# Reading a minibinder interface through its substitutions

The target is a SpoVT-AbrB domain-containing protein.

Target sequence: MPQINKGGKYVFGWSPISRDLHIKIPDEIILEYDLLKEGKLILISGSKTSGGFVVSRLDLIKQSIMKGLLTDYPDIEDYSLPEGKCVKYKGRHYCWVKINTNGILKLPEETAECFDVKENDKLLSIRGSNIGFVLAVKGPIVESANNYDGIIEEYIC

Starting minibinder: MIEGIDFDSLTFEEFDELFSEYSSKGGADEFIAEAIKSPSARAKIERAIKKYEAAGYDNPLFDEYLDLIKELEQ

Predicted starting complex, target first:
């Protein structure tokens, strides 16, 4: 998977959002972040610059400075919040969703609305922090990926 | 090691070079967690985060560190 900007982070590939709001996560990301460990993910609305959303999981958040989220929303920590329901914490929206053993997640309709994403949007997966990776819809890195002369893999459900 | 860095002696350019190196390897959060302990480095952290975000990178943990700087400087 290429580093499409000098000194920048790795781009893993494109993940188009399918008809039923299904998203295939690149296998390399699943390995790098151990994403299937919990069977559930924490999703975080993206910045104004990149849109889309950030993908994490509960144990990674617990070990980070972001554990204040779990103090404010203990129903995220025990998954008693309905799947895909978004809560607001420090200017971003957070929810949890299931991921299956094939690395496919489904966005509930209200989650897709919350993150302002829809069927056929192409999400660019970008290495993020130690707690998660970015699925971006726009911004300078997406523009660079669209102009990249090499091959950027697509991950289709 | 990050703990061995004398953050008080760094120019912004030296700070940003180290930040960029750690960030490219996924270690930006650990770097900032150490740098924030030095009051002289906090403005450099804010500047580096803004530059990082303008380049299209997104790290929700940085929102927490910016809030922490505000608290530490009350």
């Amino acid at each position: 998977m290429p580093q499409i900007n000098k000194g920048g982070k790795y781009v893993f590939g494109w993940s188009p959002i399918s008809r039923d709001l299904h998203i295939k996560i690149p296998d390399e990301i699943i390995l790098e972040y151990d994403l299937l460990k919990e069977g559930k993910l924490i999703l975080i609305s993206g910045s104004k610059t990149s849109g889309g959303f950030v993908v994490s999981r509960l144990d990674l958040i617990k070990q980070s400075i972001m554990k204040g989220l779990l103090t404010d929303y203990p129903d995220i920590e025990d998954y008693s919040l309905p799947e895909g329901k978004c809560v607001k914490y420090k200017g971003r929206h957070y929810c949890w969703v299931k991921i299956n053993t094939n690395g496919i997640l489904k966005l509930p309709e209200e989650t897709a609305e919350c993150f302002d994403v829809k069927e056929n949007d192409k999400l660019l997966s970008i290495r993020g922090s130690n707690i998660g990776f970015v699925l971006a819809v726009k911004g300078p890195i997406v523009e660079s990926a669209n102009n990249y002369d090499g091959i950027i893999e697509e991950y289709i459900c | 090691m990050i703990e061995g860095i004398d953050f008080d002696s760094l120019t912004f350019e030296e700070f940003d070079e180290l930040f960029s190196e750690y960030s490219s390897k996924g270690g930006a959060d650990e770097f900032i967690a150490e740098a924030i302990k030095s009051p002289s480095a906090r403005a450099k952290i804010e500047r580096a985060i803004k530059k990082y975000e303008a380049a299209g990178y997104d790290n929700p943990l940085f929102d927490e560190y910016l809030d922490l700087i505000k608290e530490l400087e009350q």

Nothing here was tested at the bench: all structures and all effects on binding are a model's predictions.

## 1. N59->S, P60->A and E64->D

In the starting design, the first incumbent, loop residue N59 only grazed the target. On helix 4, P60 rested against target I44, V54 and R92, while E64 lay along target I65 and M66, hydrogen-bonded to Y89 and formed a salt bridge with K90.

The variant ranked far worse and could not be placed reliably on the target. Alanine lacks proline's ring and aspartate has less reach than glutamate, so either could have loosened the fit.

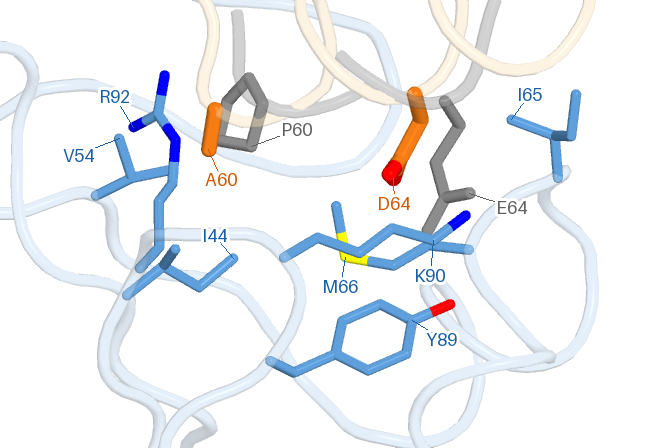
E64->D and P60->A overlaid on the earlier pose near target I44, V54, Y89 and K90, with old side chains gray, new ones orange and target residues blue. Throughout, dashed lines are the polar contacts of just the one model drawn; the text follows the consensus of the predictions, so the two can differ.

## 2. S24->P and D63->K

Binder S24, in helix 1, brushed target G7 and G8. D63, in helix 4, sat at the edge of target R92.

This pair ranked far worse, with no dependable binding mode. Such light contacts explain little, but proline may have disrupted the helix, and lysine may have been repelled by the arginine.

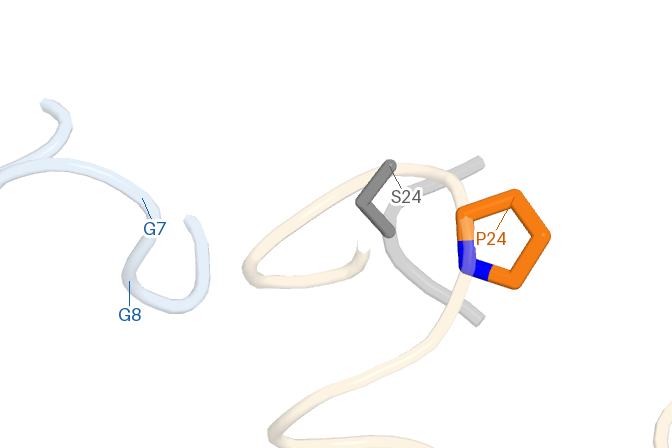
S24->P beside target G7 and G8.

## 3. A55->G and D58->N

A55, in binder helix 3, skimmed target P140 and I141. Loop residue D58 hydrogen-bonded to the backbone of target S47, touched V134 and paired with R92.

The ranking was far worse, and the pose became uncertain. Asparagine keeps aspartate's shape but cannot form its salt bridge, while glycine tends to destabilize helices. Either may have mattered.

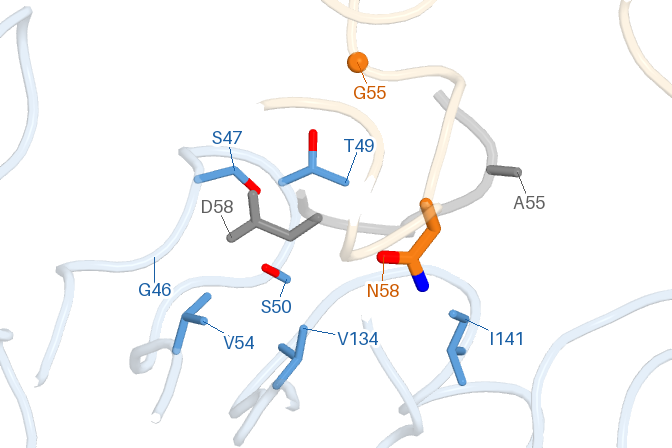
D58->N and A55->G overlaid on the earlier pose near target S47, V134 and I141.

## 4. A55->G and P60->S

The same glycine substitution, next to target P140 and I141, was combined with replacing the proline that met target I44, V54 and R92.

Again the variant ranked far worse and lacked a trustworthy pose. Small, polar serine seems a poor cover for isoleucine and valine, though the glycine could also have been responsible.

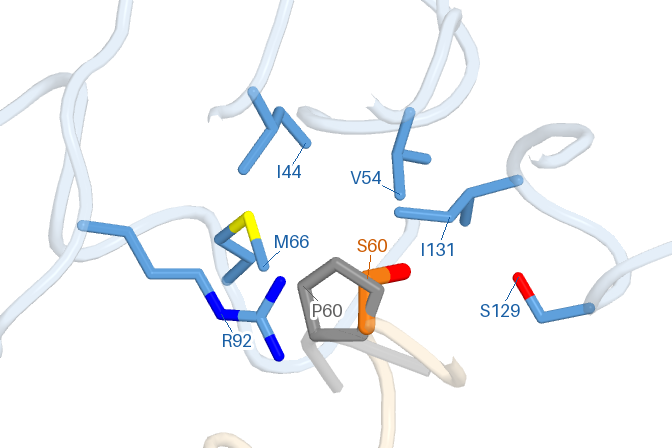
P60->S overlaid on the earlier pose near target I44, V54 and R92.

## 5. Y52->H and G56->Q

Y52, in binder helix 3, leaned on target K9 and hydrogen-bonded to it. Loop residue G56 lay loosely near target T49, S50, P140 and I141.

The result ranked worse. H52 made no lasting contact, whereas Q56 nestled among those loop neighbors and hydrogen-bonded to target S50 and the backbones of K138 and I141. Losing the K9 contact, or glycine's freedom to turn, may have outweighed these additions.

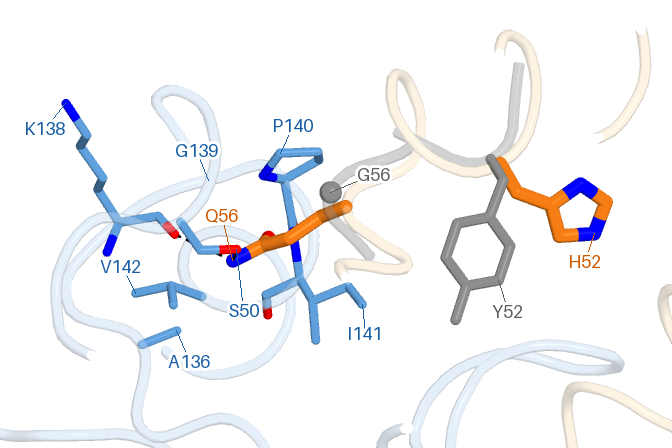
G56->Q and Y52->H with target S50, K138, P140 and I141.

## 6. Y52->D, P60->K and L61->H

These substitutions replaced the tyrosine on target K9, the proline on target I44, V54 and R92, and a helix 4 leucine touching target I65, M66 and I131.

Together they ranked far worse. D52 formed a salt bridge with K9, and H61 kept leucine's partners while adding a hydrogen bond to target S129. K60, however, left V54 and brought its positive charge close to R92, a plausible penalty. Binder D58 also lost target V134, and E64 lost its bond to Y89.

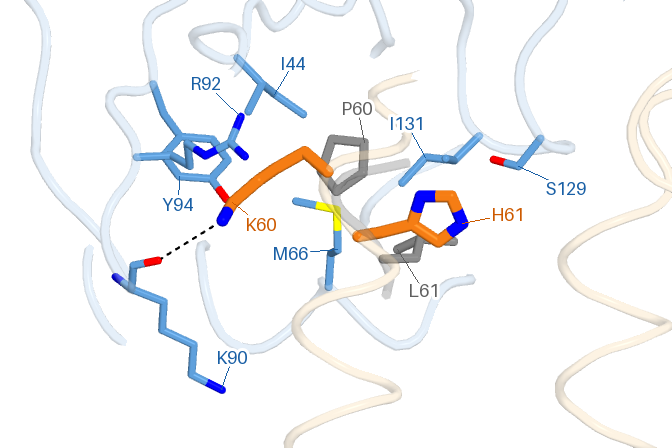
P60->K and L61->H among target I44, M66, R92, S129 and I131.

## 7. N59->T and Y65->M

Binder N59 had only fleeting contact with target R92 and S129. Binder Y65, on helix 4, lay against target I65.

This variant ranked worse. T59 hydrogen-bonded to S129, and the binder moved, bringing its F12 and D16 toward that target loop while D58 left V134. M65 scarcely reached the isoleucine, so the loss of a broad aromatic face may have contributed.

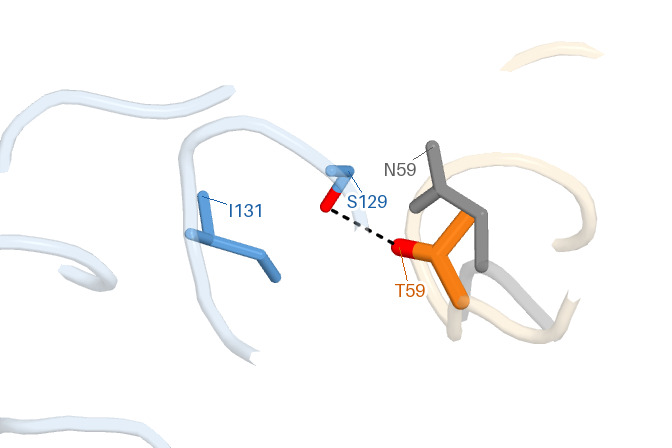
N59->T beside target S129 and I131.

## 8. G4->K and L61->A

G4 sat in a binder loop clear of the interface. L61 covered target I65, M66 and I131.

The ranking was essentially unchanged, and the incumbent stayed. K4 remained unengaged, and A61 kept only M66. Meanwhile, binder P60 picked up M66 and N59 bonded to target S129. The leucine appeared dispensable, perhaps because its neighbors could compensate.

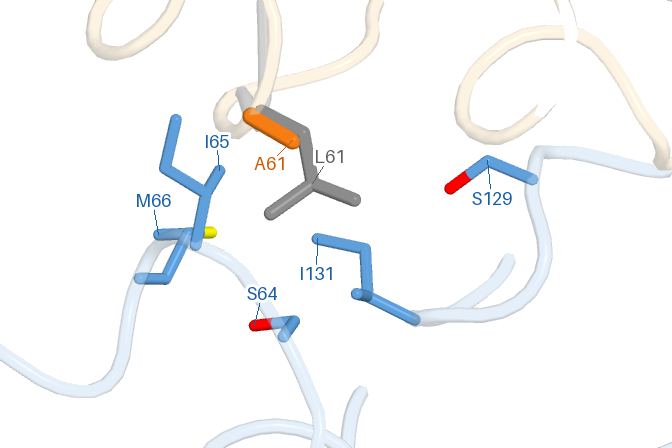
L61->A facing target I65, M66 and I131.

## 9. L61->W, Y65->I and L68->V

All three positions lay on binder helix 4. L61 met target I65, M66 and I131, Y65 also rested on target I65, and L68 just reached it.

The combination ranked far worse. W61 spread across target V54, M66, S129, I131 and G132, hydrogen-bonding to S129, while the other two kept similar contacts. The contacts alone do not explain the drop. Tryptophan may have crowded the site, or the two beta-branched residues may have weakened the helix.

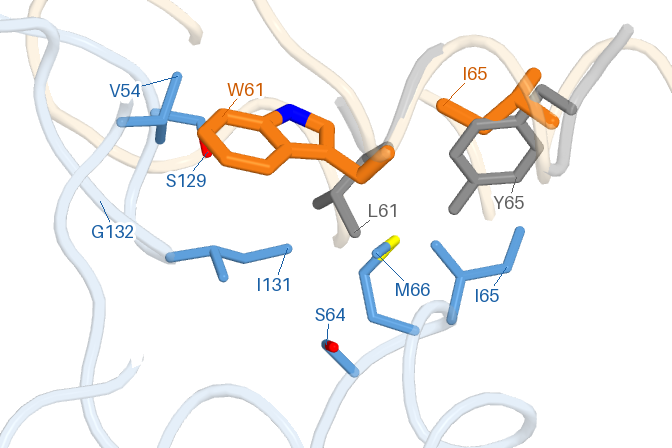
L61->W and Y65->I near target V54, I65, M66, S129 and I131.

## 10. L61->S and E64->Y

This variant exchanged the leucine over target I65, M66 and I131, along with the glutamate that bonded to target Y89 and K90.

It ranked better and became the incumbent. Y64 gave up the salt bridge but lay against target I65, M66, Y89 and K90 and hydrogen-bonded to Y94. S61 touched only M66, which binder P60 now reached too. Tyrosine likely suited this patch by offering a ring for its nonpolar surfaces and a hydroxyl for Y94. Shrinking position 61 had earlier looked neutral, which points toward Y64 without isolating it.

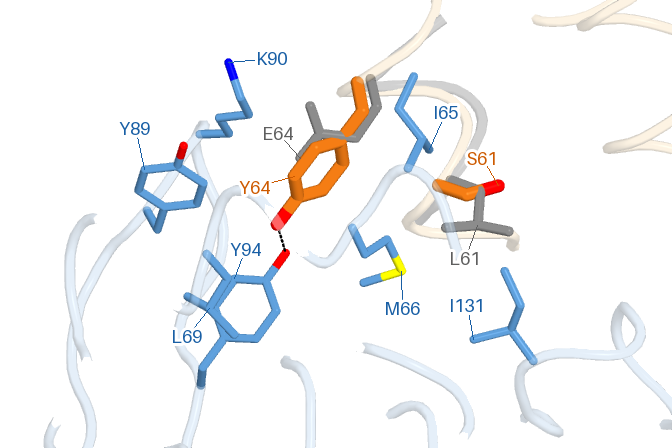
E64->Y and L61->S with target I65, M66, Y89, K90 and Y94.

## 11. G26->Y, P60->F and Y64->F

Binder loop residue G26 hovered by target G128, S129 and N130. P60 contacted target I44, V54, M66 and R92, and Y64 held the new bond to Y94.

Against the new incumbent, this ranked far worse. Y26 hardly engaged, F60 traded R92 for target I131 and G132, and binder S61 lost M66. F64 kept the ring contacts but had no hydroxyl for Y94. That missing bond and the bulk at position 60 were both plausible costs.

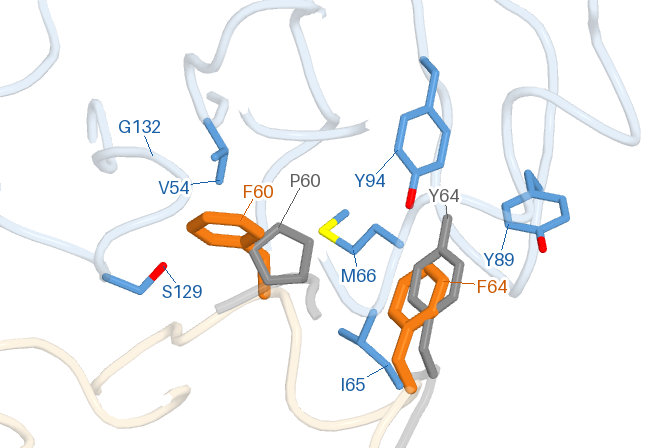
P60->F and Y64->F near target V54, M66, Y89, Y94 and G132.

## 12. G27->K, A43->P and N59->D

Neither G27 in binder helix 2 nor A43 in helix 3 had a persistent target contact. N59 was on the fringe of target R92 and S129.

The variant ranked better and took over as incumbent, carrying all three substitutions forward with S61 and Y64. None of the three made a firm contact. Elsewhere, binder D29 and L68 settled against target I65, with D29 hydrogen-bonding to its backbone, and S61 drew away from M66. The effect was probably indirect: aspartate might cap helix 4 or complement R92, and the other two might adjust the fold.

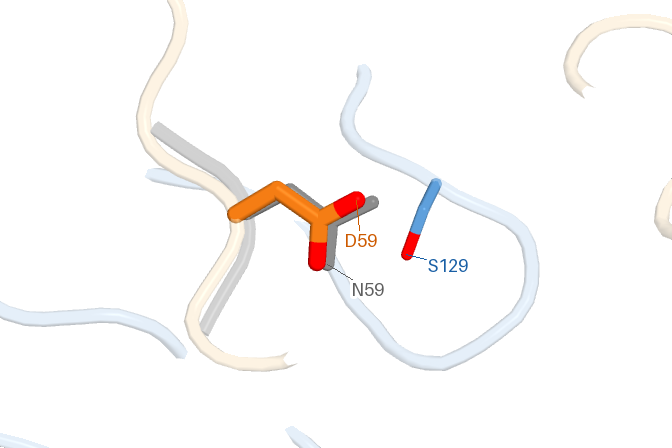
N59->D beside target S129.

## 13. P60->E, Y64->W and D67->Q

On binder helix 4, P60 occupied the patch around target I44 and V54, Y64 bonded to target Y94, and D67 formed a salt bridge with target K90.

These substitutions ranked far worse. W64 preserved the Y94 bond and extended to target G68 and L69, but E60 kept only I44 and M66, and Q67 lost the salt bridge. A charge on a nonpolar patch and a missing partner for K90 could each have hurt, leaving tryptophan's own effect unclear.

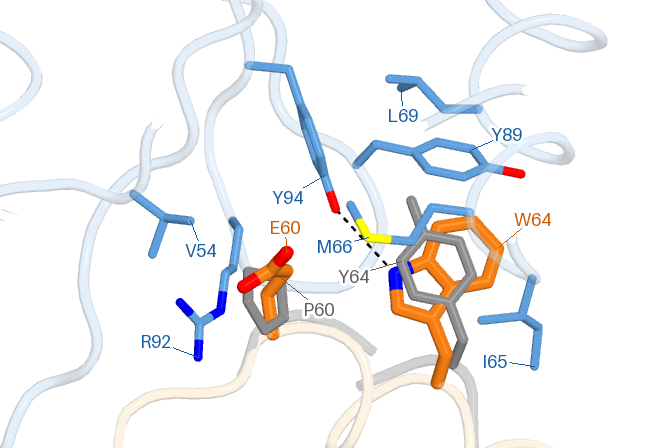
Y64->W and P60->E among target V54, M66, L69, R92 and Y94.

## 14. S61->F and D67->W

Binder S61 by now only skirted target I65, M66 and I131, while D67 paired with target K90.

A far worse ranking followed. F61 reached I131, and W67 lay against K90 with no charge to offer it. The binder repositioned, gaining a backbone bond from D59 to target R92 but pulling D29 off I65 and P60 off M66. The added bulk may have levered it out of place.

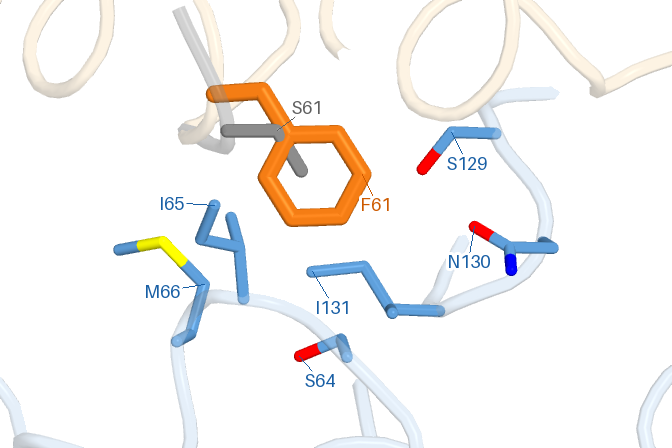
S61->F near target I65, M66 and I131.

## 15. E53->V and Y64->E

E53, in binder helix 3, made glancing contact with target T49. Y64 sat on target I65, M66, Y89 and K90, bonded to Y94.

Restoring glutamate alongside the valine ranked worse. V53 remained peripheral, and E64 recovered its bonds to Y89 and K90. The binder slid, with D29 moving from target I65 to N130 and D58 leaving V134. This suggested that the tyrosine ring seated the helix better than the salt bridge did.

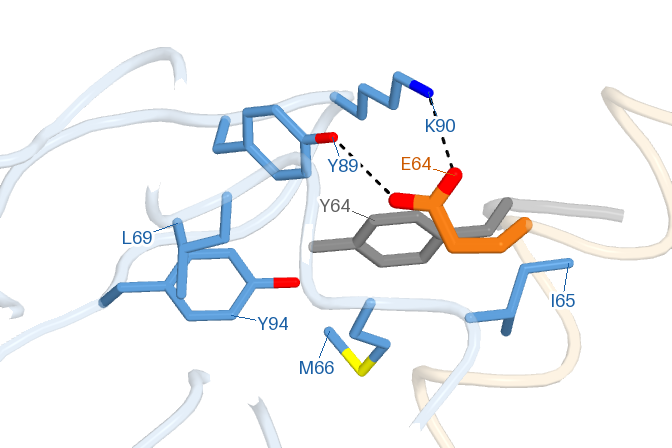
Y64->E with target I65, M66, Y89, K90 and Y94.

## 16. G26->A, A55->L and D59->Y

All three binder residues were marginal: G26 near target N130, A55 near P140 and I141, and D59 near R92 and S129.

The variant ranked worse. A26 met target R127 and formed backbone hydrogen bonds with N130, Y59 touched target G128, and L55 added little. In the altered pose, binder D29 abandoned target I65 for N130. Contacts along this target loop apparently did not repay that loss.

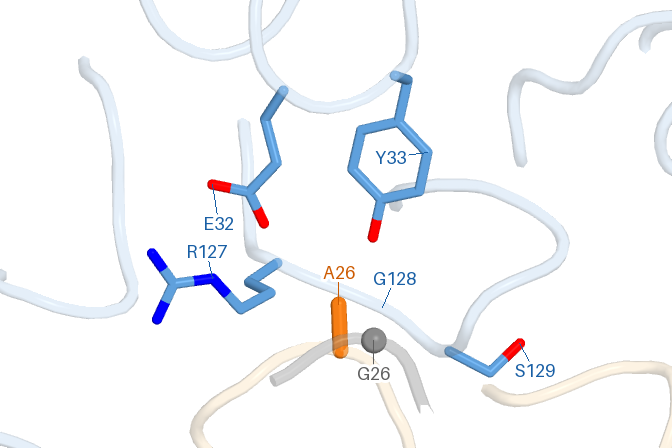
G26->A near target R127, G128 and S129, with the old binder overlaid on the new pose.

## 17. Y57->G and Y64->E

Binder loop residue Y57 had touched target K9 and I141 at the start, but now only brushed I141. Y64 still spanned the patch from target I65 to Y94.

This too ranked worse. G57 stayed marginal, while E64 bonded to Y89 and K90 but missed M66 and Y94. The binder again moved, and D29 came off target I65. Glycine may have contributed, but a similar result with a different companion substitution strengthened the case for Y64.

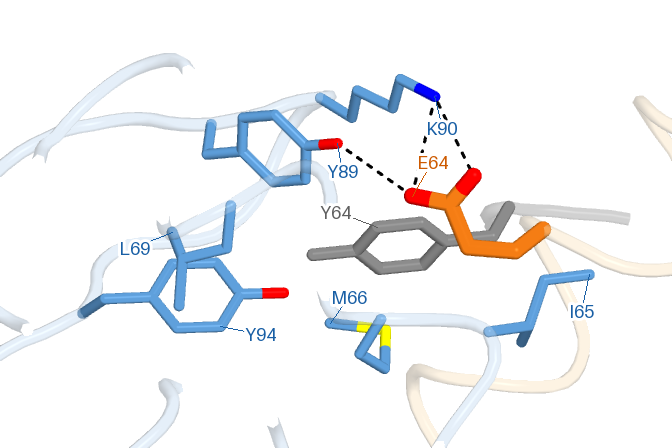
Y64->E beside target I65, M66, Y89, K90 and Y94.

## What this target wants

The best design overall was variant 12, carrying G27->K, A43->P, N59->D, L61->S and E64->Y. It ranked far better than the start, with a confidently predicted interface.

Final sequence: MIEGIDFDSLTFEEFDELFSEYSSKGKADEFIAEAIKSPSARPKIERAIKKYEAAGYDDPSFDYYLDLIKELEQ

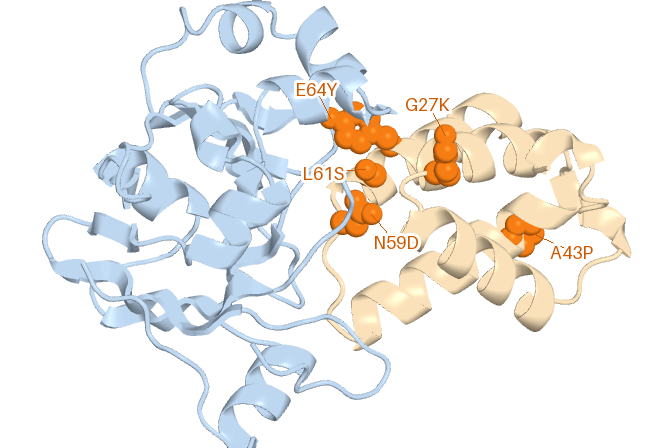
The final complex, with the target pale blue, the binder pale orange and side chains that differ from the start as orange spheres.

The predictions favor an interface built on binder helix 4 and the loop before it. Position 60 prefers a compact, nonpolar proline against target I44, V54, M66 and R92. Every variant replacing it ranked far worse, though each had other substitutions too. Position 64 favors tyrosine, with its ring on target I65, M66, Y89 and K90 and its hydroxyl at Y94. Binder Y65 and L68 add nonpolar cover for target I65, whose backbone bonds to binder D29.

Around this core, the predictions favor acidic side chains: binder D58 and D63 for target R92, and D67 for K90. D58 also bonds to the backbone of target S47, and the backbone of binder G56 to S50. Position 61 appears best kept small.

The modelled results argue against large rings at 61, positive charge near target R92 and the loss of those aspartates. They also discourage trading the hold on target I65 for the loop from R127 to N130, since variants that moved that way ranked worse despite their new contacts.